# Fitting a helical minibinder to a DUF6036 protein

The surface covered by this binder was built mostly from loops. A proline and an isoleucine lay at one end, a stretch carrying threonine, valine and aspartate crossed the middle, and a patch with an exposed tyrosine lay at the other end. It belonged to a DUF6036 domain-containing protein from Deltaproteobacteria bacterium RIFCSPLOWO2_01_FULL_45_74, and the binder was a 65-residue pair of helices.

Target sequence: MKQNNKIKVLTKEIVLALLPKIDHELAKQNKQIQVTLLGGVALLLQNFITRSTNDIDVFPNKDADYFEKVCRKLKIPVQIVALTSTVDSQNASVVNNYRGRFLTIDSIPAEDLIRSKLERFLKHDPDDIYAVIDHVQLPYEKFKAIVQEMLSYFIGNPRSLILSSQIVVERKYPQHLEDFKKTVKY

Starting binder: SALEVLLRALEEKIRAKEQLIRELKQAIKSGDEEKAEDVAQQIVAASRGVEMQIRAIRRLLKQLQ

In silico complex, binder last:
Amino acid sequence: MKQNNKIKVLTKEIVLALLPKIDHELAKQNKQIQVTLLGGVALLLQNFITRSTNDIDVFPNKDADYFEKVCRKLKIPVQIVALTSTVDSQNASVVNNYRGRFLTIDSIPAEDLIRSKLERFLKHDPDDIYAVIDHVQLPYEKFKAIVQEMLSYFIGNPRSLILSSQIVVERKYPQHLEDFKKTVKY
Amino acid sequence: SALEVLLRALEEKIRAKEQLIRELKQAIKSGDEEKAEDVAQQIVAASRGVEMQIRAIRRLLKQLQ
Repeated sequence: MKQNNKIKVLTKEIVLALLPKIDHELAKQNKQIQVTLLGGVALLLQNFITRSTNDIDVFPNKDADYFEKVCRKLKIPVQIVALTSTVDSQNASVVNNYRGRFLTIDSIPAEDLIRSKLERFLKHDPDDIYAVIDHVQLPYEKFKAIVQEMLSYFIGNPRSLILSSQIVVERKYPQHLEDFKKTVKY
Repeated sequence: SALEVLLRALEEKIRAKEQLIRELKQAIKSGDEEKAEDVAQQIVAASRGVEMQIRAIRRLLKQLQ
């Protein structure tokens, strides 16, 4: 049994090599699909980070199940992910990262990547947020608005979200930290 | 499956909201007015999160038609 054929680490180079293989498999079935990615692979494909990641994280759209099936056949690590911060942000704002004959890969945009990372704020999440902010030059007022919107629907400890957001403001917008503490409360 | 992932996430949000309701009851019973208001605000946010999750499920169901 060749259990060691599973891909364990995803870099941008590995992902870009895998996409045509997925496209070819879809061609065999004459099946055209579109999926939207989030998480580490979305960060890699948009050039926000250079570190590796473990899974292709897929938004639950109509083609997600078929994409997952093809990935599992090819031993590509995949999971379908539902985060509160990403369920409403689909459609009009996605970024296209790959367009093959049968496979279209989009990813969630910078602001939604920030929301997803604030929602958990573990391990690499702070550094990922800093990288996205730097890459797109996100203004403080936009970051503040993201946090205020998230507080309106956040299930979990809202004080944790505020504290995580203060860490980001201290690092990326230090001149605004006192304003943030004063105006962003639960 | 995509639908099962969304349904599981909905169930988790509902359980979290139910726990907040229990915390609200305890705060009221103990007379802790500040805690009760705090938890009530969390229930409002949780209700919006559940609504957003249901909208996502409805959207997927329409796409699958």

All structures and binding outcomes here came from computer prediction, not from measurement. Each step made substitutions in the working design, the best one so far, and was compared with it.

## Along the two helices

The first step combined S1G, A45Q and L60F, which together were predicted to strongly disfavor binding. Binder S1 had grazed the target's D65 and I80, while A45 rested on its Y153 and L60 on its N61. The variant could not be placed reliably, so no single substitution could be blamed, and the starting design stayed.

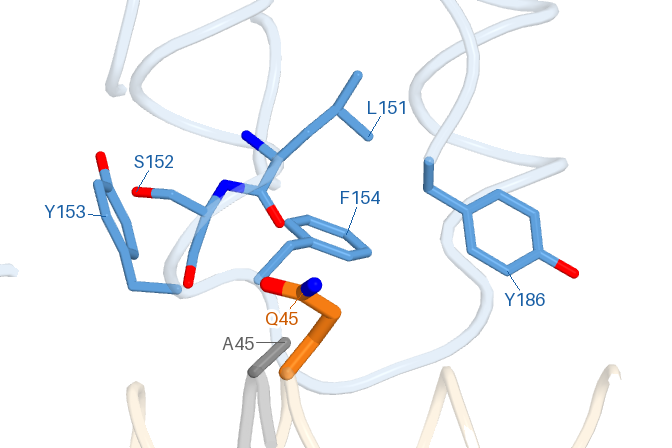
A45Q near the target's S152, Y153 and Y186, with the old side chain gray, the new one orange and target residues blue. Each close-up shows one of several predicted models, with close polar atoms joined by dashes; some don't hold up in repeat predictions, and the text doesn't count them.

All told, the A2L and A56L variant was expected to bind far more weakly. Binder A2 had nestled against the target's P60 and I80, its backbone hydrogen bonded to D65, and A56 had touched the target's V87. No dependable pose emerged. Leucine suits greasy neighbors, but one or both sites may have lacked room for it.

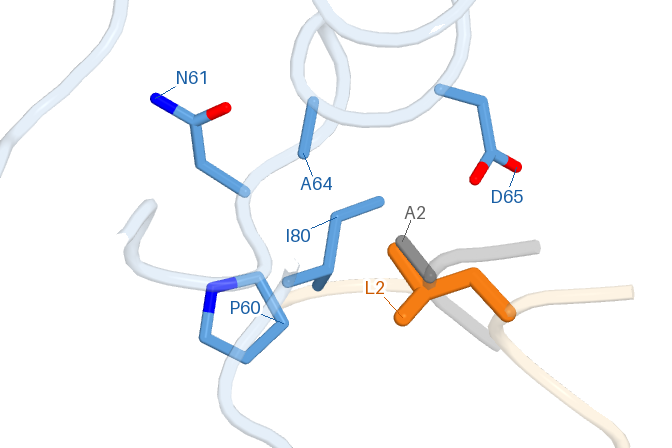
A2L beside the target's P60, D65 and I80.

With L6R and A46W, the modelled association was much weaker than in the working design. Binder L6 had leaned on the target's P60, and A46 on its I155. A charge at the first nonpolar contact or a large ring at the second could have been disruptive, but the pose was too uncertain to tell.

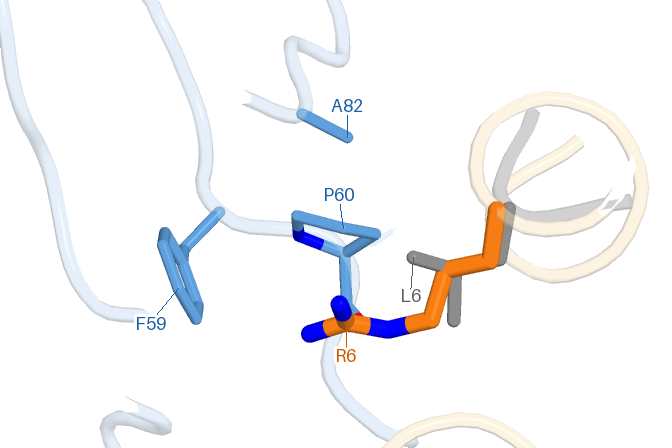
L6R near the target's F59, P60 and A82.

Honestly, the G49P and R55E mutant looked like a setback for predicted binding. Proline touched the target's Y153, which glycine had only brushed, but proline also tends to distort helices. Binder R55 had formed a salt bridge with the target's D88, whereas glutamate, sharing the aspartate's charge, found no steady partner. Binder A45 and A56 also lost their contacts.

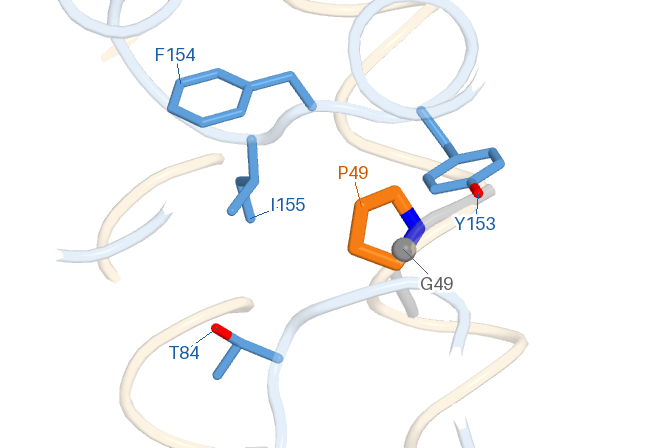
G49P among the target's T84, Y153 and I155.

For A2Y with G49F, predicted affinity was severely compromised, and no trustworthy pose was found. Both substitutions put aromatic rings where very small residues had faced the target, A2 at its P60 and I80, and G49 near its T84, Y153 and I155. Crowding was a plausible cause.

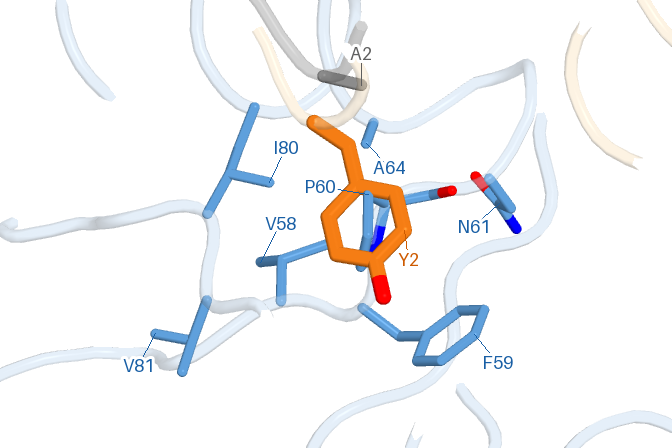
A2Y laid onto the earlier design's pose, near the target's P60, N61 and I80.

## Around the target's D88 and Y153

Within the second helix, A45M and M52K were predicted to favor binding. Where A45 had touched the target's Y153, the longer methionine reached its S152, P158 and Y186. Lysine kept M52's contact with Y153, lay along the target's T84 and V87, and formed a salt bridge with D88. Its carbon chain and charged tip seemed well matched to this mixed surface. Binder R48 also gained a hydrogen bond to the target's S152 backbone. The credit could not be divided, and both substitutions entered the working design.

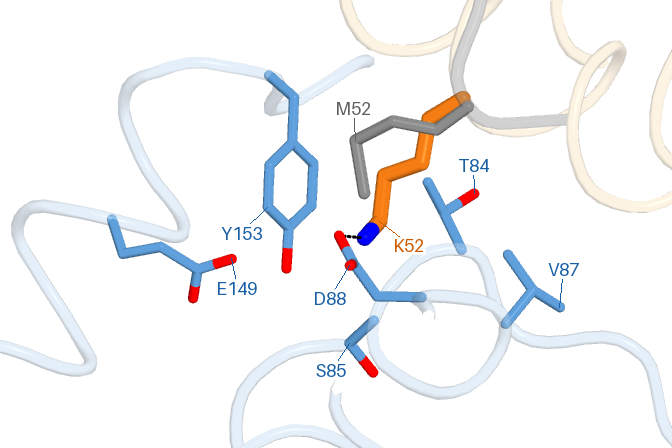
M52K among the target's T84, V87, D88 and Y153.

Overall, the R55K and R59Y variant was computed to bind about as well as this new working design. By now R55 only skimmed the target's D88, so little was lost when lysine made no lasting contact. Tyrosine traded R59's hydrogen bond to the target's V87 backbone for contact with its Q90, perhaps an even exchange. Neither was kept.

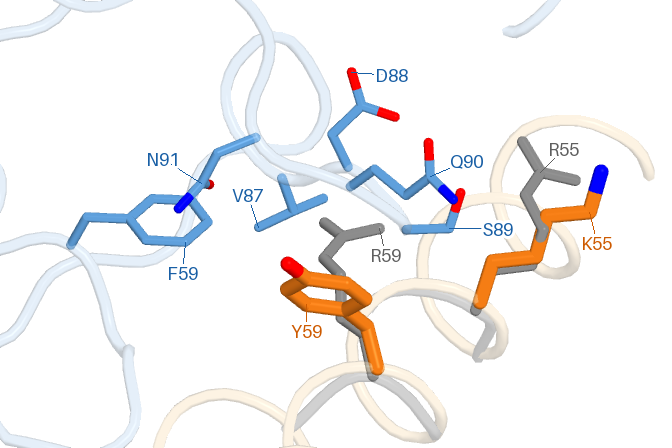
R59Y and R55K near the target's V87, D88 and Q90.

In the S1A and A56R variant, predicted binding was far weaker. Binder A1 gained a backbone hydrogen bond to the target's D65, and arginine replaced A56's contact with V87 by hydrogen bonding to the target's backbone at L83, T84 and T86. However, binder K52 lost its packing against V87 and D88, and R59 its bond to V87. The long newcomer may have unsettled its neighbors.

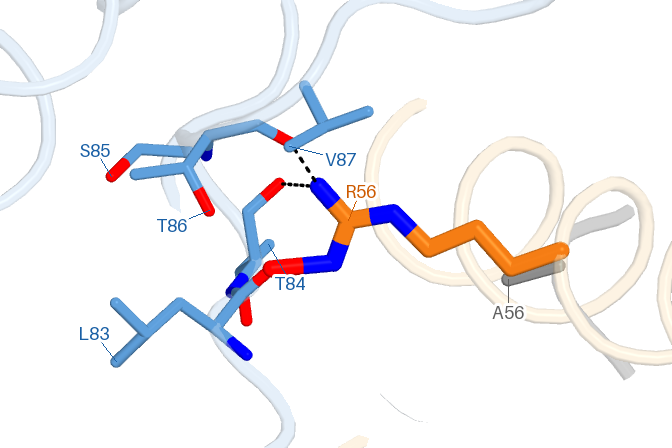
A56R beside the target's loop from L83 to V87.

## The flanks and the central loop

The mutant carrying A2V, R48W and R55K looked like a large step backward in the predictions, with no reliable placement. R55K had been tolerated earlier, so suspicion fell on the others. Valine added branching against the target's P60 and I80, and tryptophan may have been unable to keep R48's hydrogen bond to the target's S152.

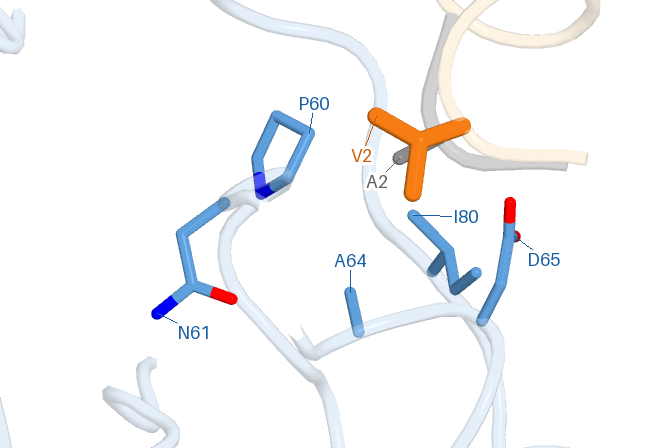
A2V near the target's P60, D65 and I80.

Q42F, G49Y and K52R together sharply reduced predicted affinity. Phenylalanine kept Q42's contacts with the target's P158 and Y186, and tyrosine pressed on its T84 and I155, which glycine had hardly reached. Arginine retained the D88 salt bridge but left T84 and V87, while binder D38 lost its bonds to the target's R159 and Y186. Added bulk may have shifted the helix.

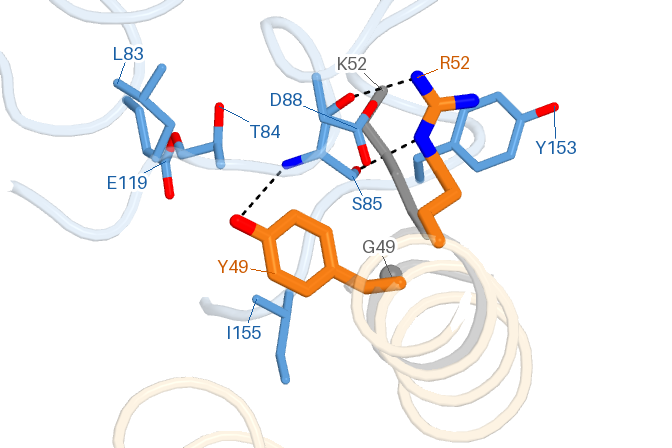
K52R and G49Y near the target's T84, D88, Y153 and I155.

The pair L6M and A46R was expected to weigh heavily against binding. Methionine preserved L6's contact with the target's P60. Arginine still touched the target's I155, as alanine had, and added a hydrogen bond to its backbone and contact with G156. Binder M45 slipped off the target's S152, but the contacts did not explain so large a loss.

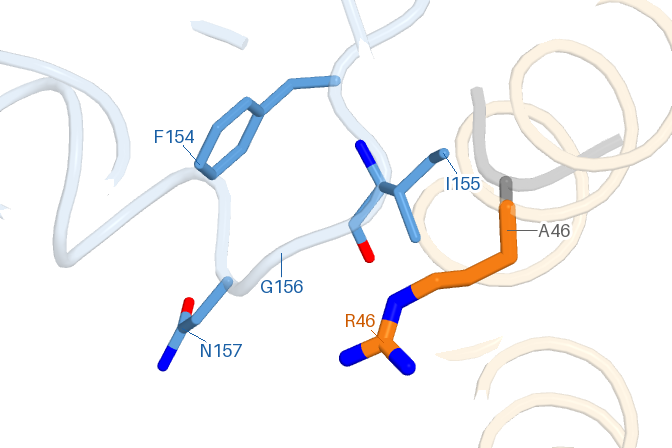
A46R beside the target's I155 and G156.

On balance, the V5Q and A56K variant was predicted to bind more weakly. Glutamine kept V5's contact with the target's I80 but lost A82. Lysine swapped A56's packing on the target's V87 for hydrogen bonds to the T84 and V87 backbone, while binder K52 lost touch with both residues. As with arginine, a long side chain at 56 seemed to compete with K52.

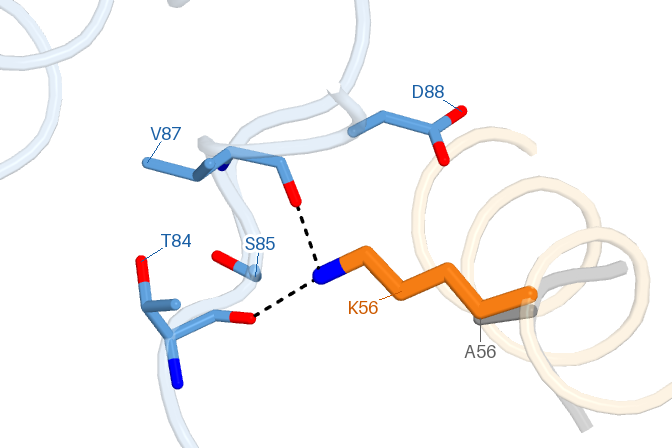
A56K near the target's T84, V87 and D88.

With A2S, M45N and S47A, the computed interaction was weaker than in the working design. Serine added hydrogen bonds to the target's N61 and D65 but lost I80. Asparagine bonded to the target's L151 backbone and gave up methionine's reach to P158 and Y186. Position 47 made no steady contact either way. The new polar bonds apparently did not repay the lost nonpolar contact.

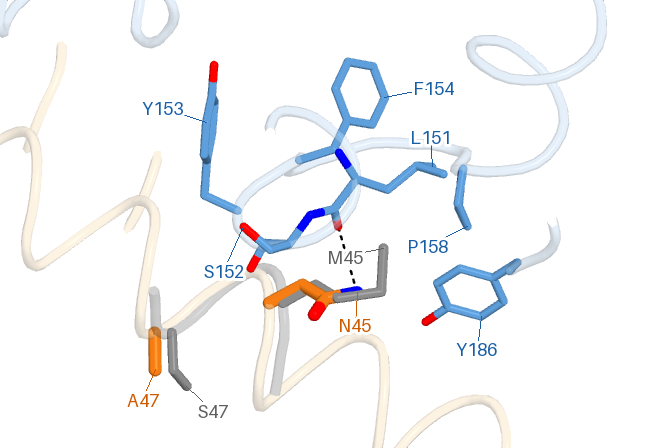
M45N among the target's L151, S152, P158 and Y186.

## From the target's T84 to its I155

The S1I and K52N mutant looked like a major loss of predicted binding, and its pose was unresolved. Binder S1 had been marginal to the interface, whereas K52 had spanned the target's T84, V87, D88 and Y153. Short, neutral asparagine probably could not replace it, though isoleucine may have contributed.

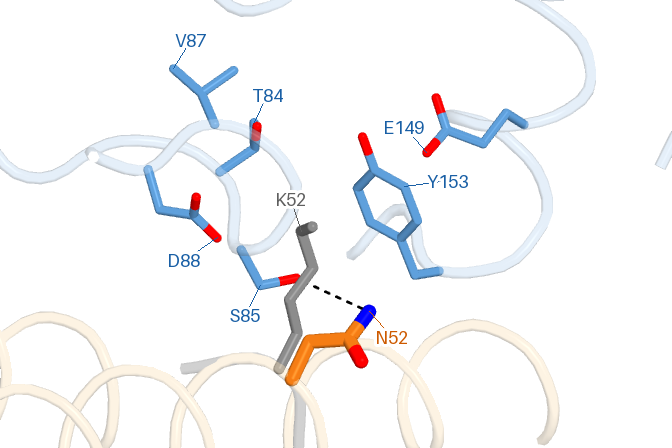
K52N near the target's T84, D88 and Y153.

For K29R, S30A and K52R, predicted affinity was essentially unaltered, and the working design stayed. Binder positions 29 and 30 made no steady target contact before or after. Arginine lacked lysine's salt bridge to the target's D88, but still lay against T84, V87 and Y153 and hydrogen bonded to the T84 backbone. This suggested that reach mattered more than that particular bridge, and that Q42F or G49Y had driven the earlier loss alongside K52R.

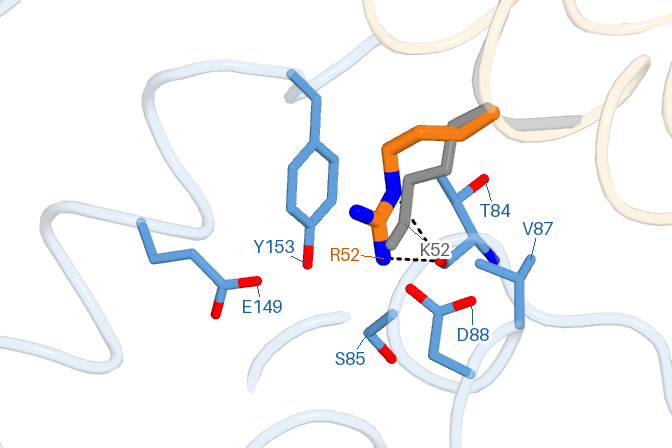
K52R among the target's T84, V87, D88 and Y153.

Together, A2S, A46G and K52N were modelled as strongly disfavoring binding. Serine again exchanged the target's I80 for hydrogen bonds. Glycine only skimmed the target's I155, where alanine had rested, and asparagine shed all of lysine's contacts, merely grazing the target's S85. Binder M45 also came away from the target's S152 and P158. The shorter side chains seemed to leave the second helix poorly supported.

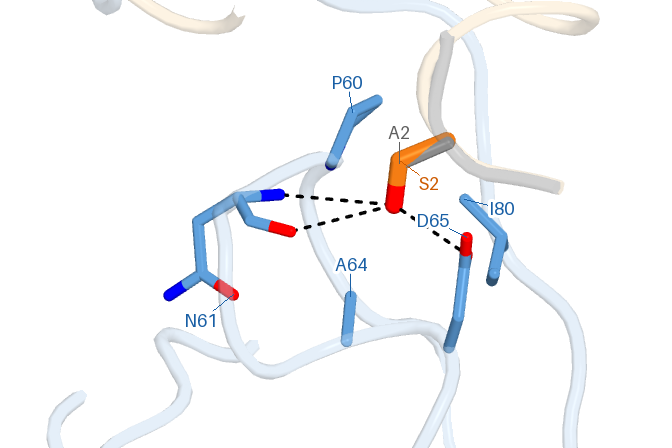
A2S beside the target's P60, N61 and D65.

All told, the R15E, R48N and V50I variant was predicted to bind more strongly. Binder position 15 stayed clear of the target, and isoleucine, like valine, only brushed the target's I155. Asparagine kept R48's hydrogen bond to the target's S152 backbone and its contact with Y153. Binder K52 gained a hydrogen bond to the target's T84 backbone, though the contacts did not reveal which substitution helped. All three were kept.

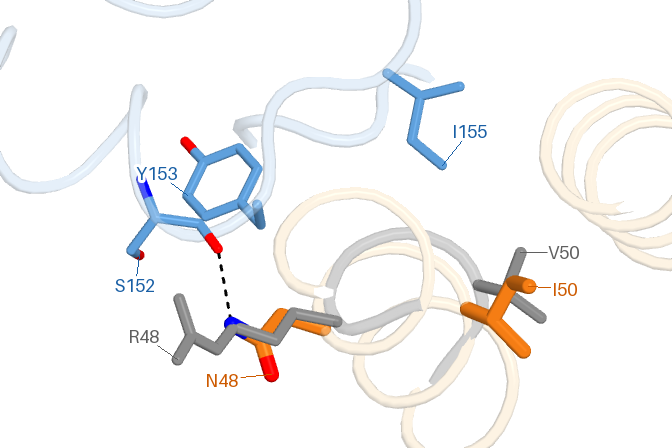
R48N and V50I near the target's S152, Y153 and I155.

## The whole interface

That variant was the best overall. Carrying R15E, A45M, R48N, V50I and M52K, it had a confidently modelled interface and far better predicted binding than the start.

Final binder: SALEVLLRALEEKIEAKEQLIRELKQAIKSGDEEKAEDVAQQIVMASNGIEKQIRAIRRLLKQLQ

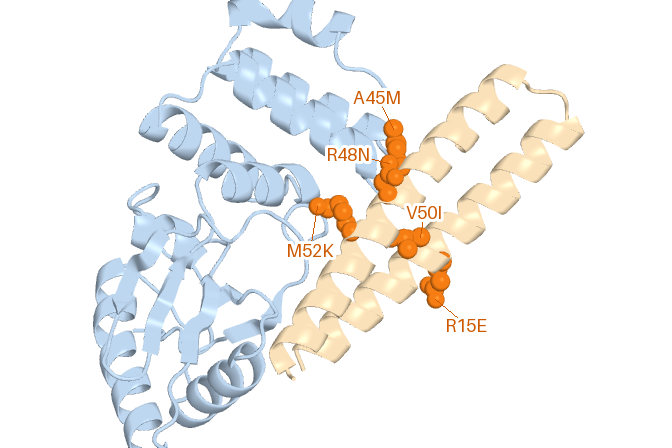
The final complex, with the target pale blue, the binder pale orange and side chains differing from the start as orange spheres.

The predictions favored an interface carried mainly by the binder's second helix. They preferred a long nonpolar side chain at 45, against the target's Y153, P158 and Y186, and a long, positively charged one at 52, between its T84, D88 and Y153. At 48, both arginine and asparagine supplied a hydrogen bond to the target's S152 backbone. On the first helix, binder V5 and L6 covered the target's I80 and P60, and K13 bonded to its T84.

Elsewhere the predictions favored staying small, with alanine at binder positions 2, 46 and 56 and glycine at 49. Every variant that changed these did worse, even when it gained hydrogen bonds, although none was changed alone. The features to avoid appeared to be bulk at those sites, proline at 49, short polar residues at 45 or 52, and a negative charge facing the target's D88.